The starting design was an antibody Fv that had no well-defined modelled position on its target, a carrier domain-containing protein from Acetobacter. All structures and binding effects described here were computed, and none was measured.

Target sequence: MIDVARQVTRIIAEETSRKEEDISRESSLSNDLGMNSDALLDLGLSLEDHFGIEITLADAARVLIALSTVQDVIDLIVQKTPR

Starting design: VH: QVQLQESGAELVRPGASVKLSCKASGYTSTSSRMNWVKQRPGQGLEWIGNIGPYNGNTNYNQKFKDKATLTVDKSSNTAYIQLSSPTSEDSAVYYCTRLYKLLYYWGQGTTLTVSA VL: DIQLTQSPALMSASPGEKVTMTCSASSSVYRFYWYQQKPRSSPKPWIYLASNLASGVPARFSGSGSGTSYSLTISSMEAEDAATYYCQQSIFLYITFGGGTKLELK

Heavy- and light-chain residues carry the prefixes H: and L:, target residues carry none, and numbering is sequential along each chain. Each variant was compared with the template, the best design up to that point.

The first variant, H:Leu102Lys, put a positive charge in CDR-H3, where the leucine had no assignable contacts. Predicted binding was weaker. The Fv remained unsettled, so no particular interaction explained the loss.

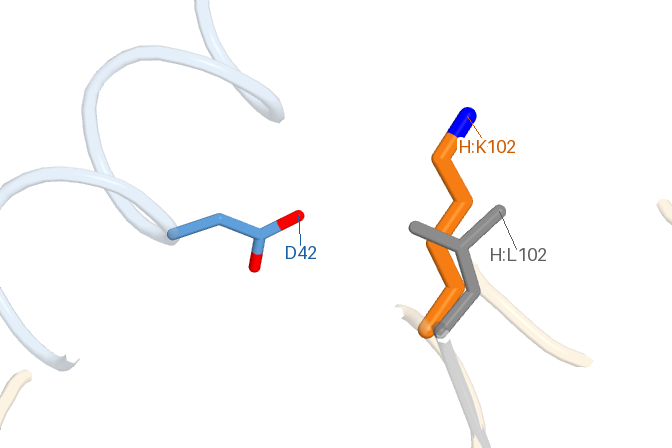
H:Leu102Lys near Asp42, with the old binder overlaid on the new pose; close-ups show the old side chain gray, the new one orange and target residues blue. Dashes in these pictures mark polar contacts in a single prediction; the text counts only contacts that most of the models share.

H:Leu102Trp exchanged the same leucine for a large aromatic residue and was predicted to destabilize the complex. Again no reliable pose emerged. Together, the two variants suggested that a moderately sized aliphatic side chain suited this position.

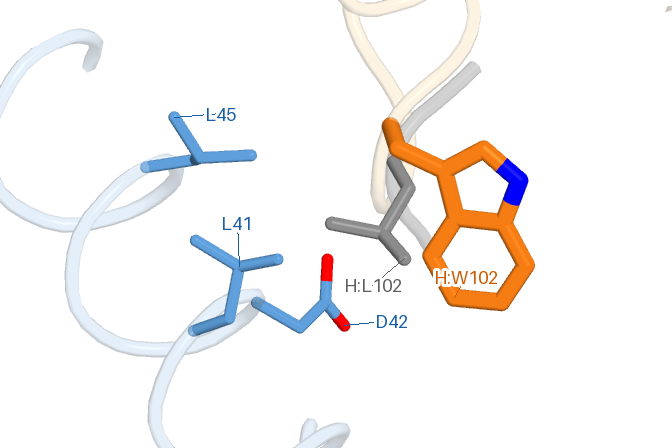
H:Leu102Trp with target Leu41, Asp42 and Leu45.

H:Asn55Ser shortened a polar CDR-H2 residue with no known partner. The replacement was expected to hurt. With the binder's placement still uncertain, the cause was unclear.

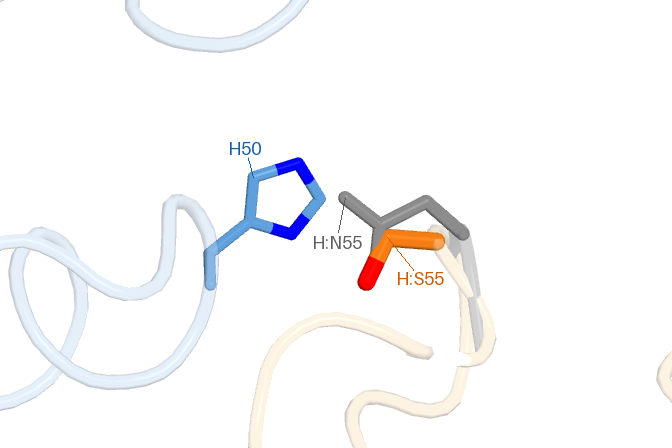
H:Asn55Ser near target His50, with the old binder overlaid on the new pose.

In CDR-L1, L:Tyr30Arg replaced a tyrosine whose contacts were likewise undefined. This variant was predicted to bind better and became the template. The Fv now took up a definite pose, with the arginine forming a salt bridge to Glu54. A long cationic side chain probably gave it an anchor on this acidic surface.

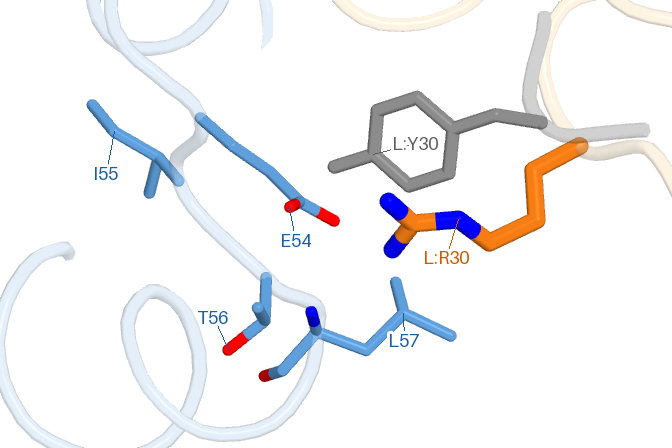
L:Tyr30Arg beside target Glu54, Ile55, Thr56 and Leu57, with the old binder overlaid on the new pose.

H:Lys101His altered a CDR-H3 lysine that made a salt bridge to Glu15 and, through its backbone, a hydrogen bond to Asp42. The result was a large predicted loss. The pose became undefined, plausibly because histidine, shorter and mostly neutral, could not stand in for lysine among the carboxylates.

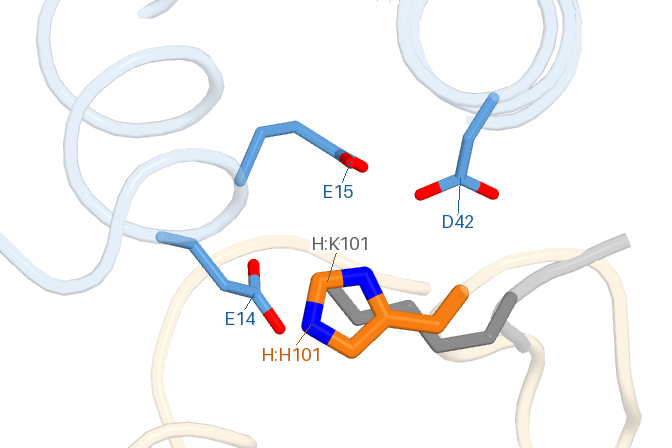
H:Lys101His with target Glu14, Glu15 and Asp42.

L:Phe92Lys removed a CDR-L3 ring that lay against Glu54. Predicted binding was essentially unchanged, and the phenylalanine was kept. The lysine only grazed Glu54, while L:Leu49 gained contact with Leu45. Placing opposite charges close together was evidently not enough to produce a salt bridge.

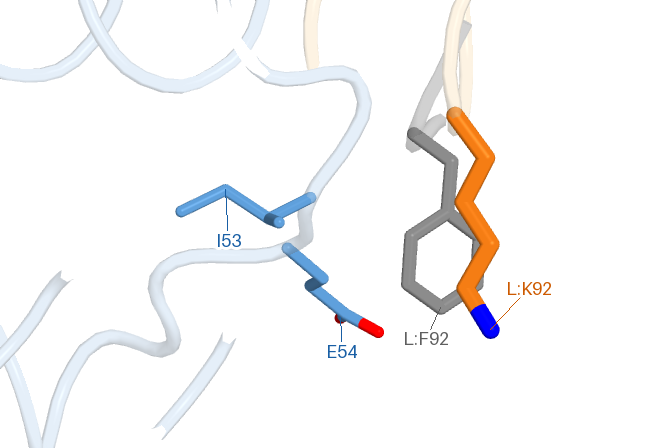
L:Phe92Lys with target Ile53 and Glu54.

L:Leu49Ile changed the branching of a CDR-L2 side chain that made marginal contact with Leu41. It was predicted to stabilize the complex and was carried forward. The isoleucine packed against Leu41, suggesting that its shape fitted this exposed hydrophobic part of the helix more closely.

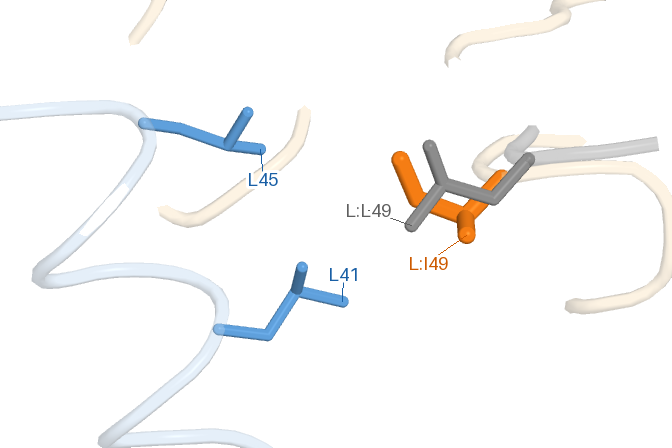
L:Leu49Ile with target Leu41 and Leu45.

H:Tyr104Asp introduced an acid at a CDR-H3 position with no persistent target contact. The variant was predicted to bind worse. The aspartate found no partner either, and the pose shifted. H:Lys101 gained salt bridges to Glu15 and Asp42 and H:Tyr54 met Val4, but H:Arg33 lost its packing and backbone hydrogen bond with Asp49, and H:Tyr54 left His50. The original tyrosine may have supported the loop, or the added negative charge may have been unfavorable near an acidic target.

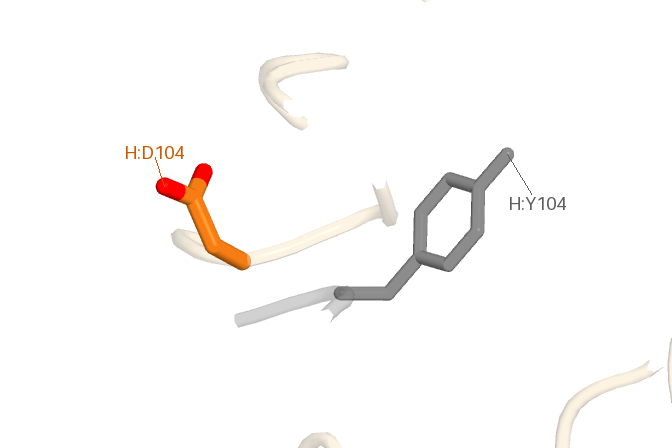
H:Tyr104Asp, with no target residue close enough to be drawn.

H:Lys101His was then tested on the current template, where the lysine only brushed Glu14, Glu15 and Asp42. Predicted binding was much weaker. Once more the Fv had no dependable placement. Such light contacts did not account for the size of the loss, although longer-range attraction to the three acids might have contributed.

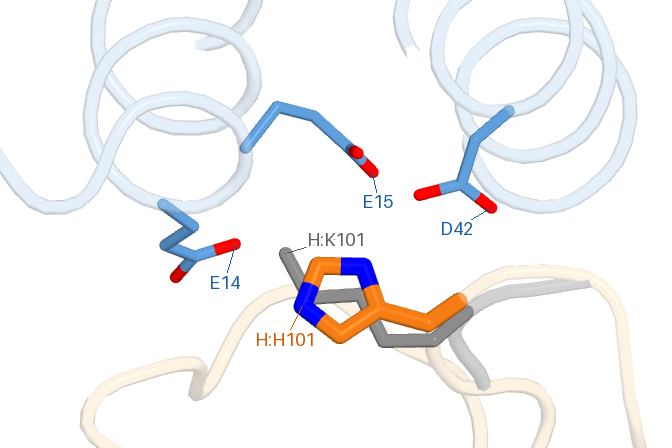
H:Lys101His on the updated template, with target Glu14, Glu15 and Asp42.

L:Phe92Tyr added a hydroxyl to the ring resting on Glu54. This was predicted to destabilize the complex greatly, and no clear pose remained. Since lysine had been tolerated on an earlier template, polarity alone was an unlikely cause. A hydroxyl on a rigid ring may have been harder to accommodate than a flexible chain.

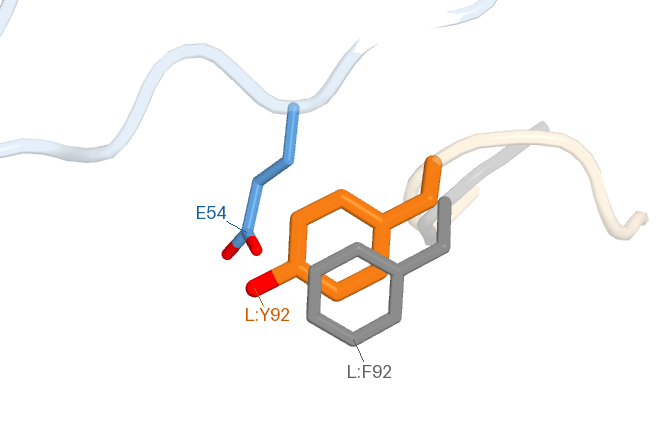
L:Phe92Tyr near target Glu54, with the variant overlaid on the earlier design's pose.

L:Arg30Met replaced the arginine, which in this template hydrogen-bonded to the Ile55 backbone and packed against Leu57. A large predicted loss followed. The binder no longer settled in one place. Methionine retains a long nonpolar chain but lacks the charge and hydrogen-bond donors, so the guanidinium group was probably what mattered.

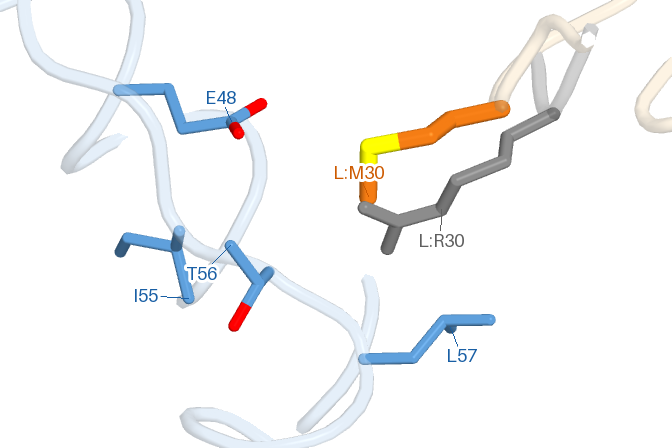
L:Arg30Met with target Glu48, Ile55, Thr56 and Leu57.

H:Gly52Leu added a side chain at a CDR-H2 position that had no consistent contact with the target. Predicted binding was much stronger, and the variant became the template. The leucine packed against His50, while H:Pro53 lost contact with that residue and H:Tyr54 with Phe51. H:Arg33 gained a hydrogen bond to the His50 backbone, H:Tyr54 gained one to Asp3, and L:Ile49 packed against Leu45. The leucine likely filled a gap beside His50 and helped seat both chains.

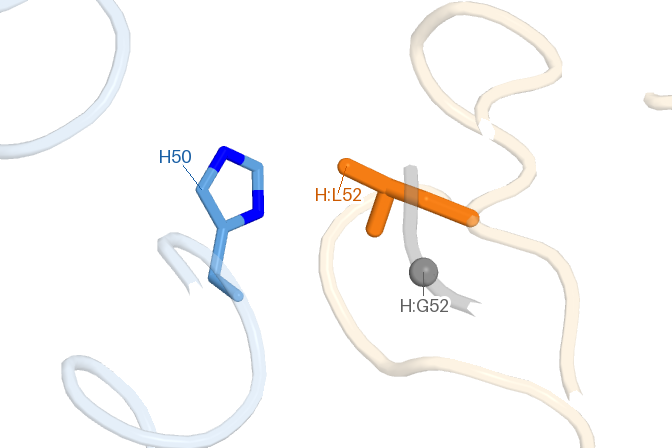
H:Gly52Leu with target His50.

H:Tyr54Ser truncated the CDR-H2 tyrosine, which hydrogen-bonded to Asp3 and lay against Gln7 and His50. It was expected to hurt. The serine kept only a faint contact with His50, and a new hydrogen bond from H:Lys101 to the Glu15 backbone did not compensate. Serine presumably lacked both the reach and the packing surface of tyrosine.

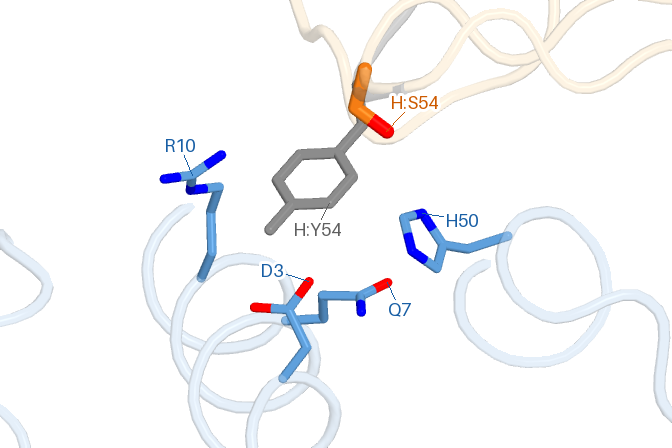
H:Tyr54Ser with target Asp3, Gln7, Arg10 and His50.

L:Arg31Gln neutralized a CDR-L1 arginine that packed against Leu45 and Glu48 and formed a salt bridge with the latter. Predicted binding stayed about level, so the template was retained. Glutamine preserved the Leu45 contact and hydrogen-bonded to Glu48, suggesting that a long donor side chain sufficed even without a charge.

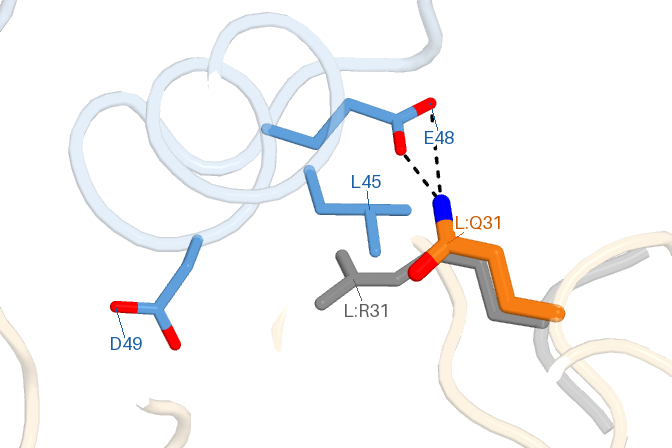
L:Arg31Gln with target Leu45, Glu48 and Asp49.

H:Thr30His enlarged a CDR-H1 residue that just reached Arg10. It had no appreciable predicted effect and was not adopted. The histidine made no lasting target contact, consistent with a position at the rim of the interface.

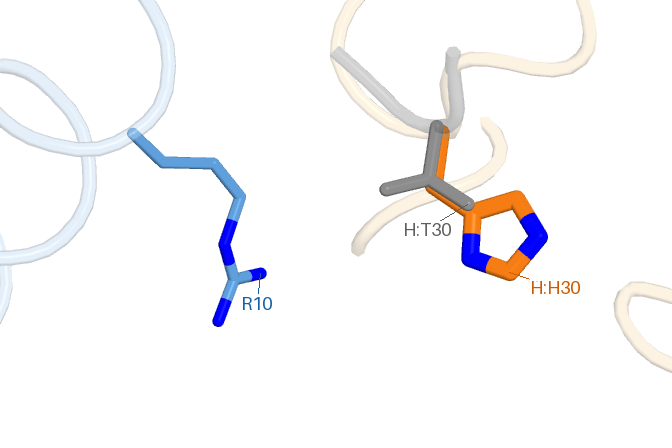
H:Thr30His with target Arg10.

H:Tyr54Asn put a short amide in place of the tyrosine contacting Asp3, Gln7 and His50. The variant was predicted to bind much worse. Asparagine still packed against His50 and H:Ser31 gained a hydrogen bond to Glu14, but this position lost its contacts with Asp3 and Gln7. As with serine, insufficient reach was the likely cause, although the contacts did not explain why asparagine fared worse.

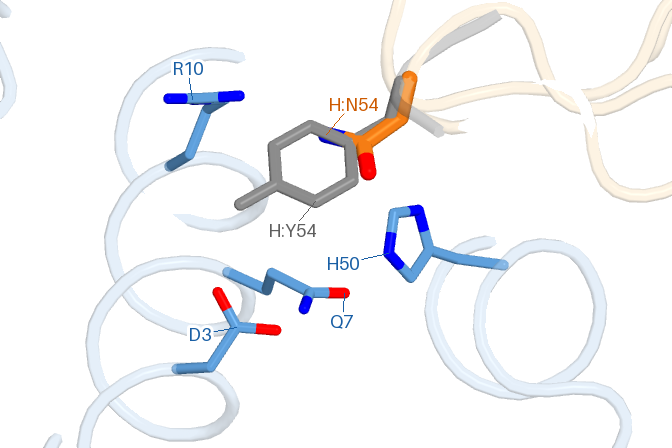
H:Tyr54Asn with target Asp3, Gln7, Arg10 and His50.

The best design overall was H:Gly52Leu/L:Tyr30Arg/L:Leu49Ile. It had a well-defined modelled interface and was predicted to bind much more strongly than the starting Fv.

Final design: VH: QVQLQESGAELVRPGASVKLSCKASGYTSTSSRMNWVKQRPGQGLEWIGNILPYNGNTNYNQKFKDKATLTVDKSSNTAYIQLSSPTSEDSAVYYCTRLYKLLYYWGQGTTLTVSA VL: DIQLTQSPALMSASPGEKVTMTCSASSSVRRFYWYQQKPRSSPKPWIYIASNLASGVPARFSGSGSGTSYSLTISSMEAEDAATYYCQQSIFLYITFGGGTKLELK

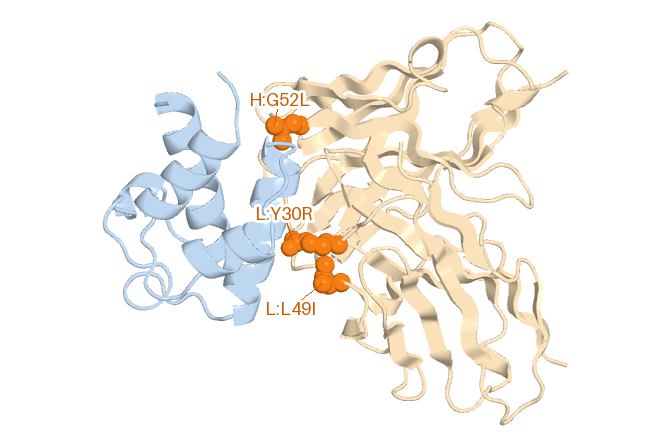
The final complex, with the target pale blue, the binder pale orange and side chains that differ from the start shown as orange spheres.

On this target, the predictions favored a binder that covered the helix running from Leu41 to His50 and reached both the following loop and the N-terminal helix. Around His50, they favored hydrophobic bulk at H:52 and a tyrosine at H:54 that extended to Asp3 and Gln7, with H:Arg33 hydrogen-bonding to the Asp49 and His50 backbone. Leu41 and Leu45 were matched by aliphatic side chains at H:Leu99, H:Leu102 and L:Ile49. The acidic surface favored arginine at L:30, which finally paired with Glu48 and contacted Ile55 and Leu57, and lysine at H:101, despite its lack of firm contacts in the final model. Arginine or glutamine served at L:31, and phenylalanine or lysine at L:92. The predictions argued against removing the charge at L:30 or H:101, small polar residues at H:54, lysine or tryptophan at H:102, aspartate at H:104, serine at H:55 and tyrosine at L:92.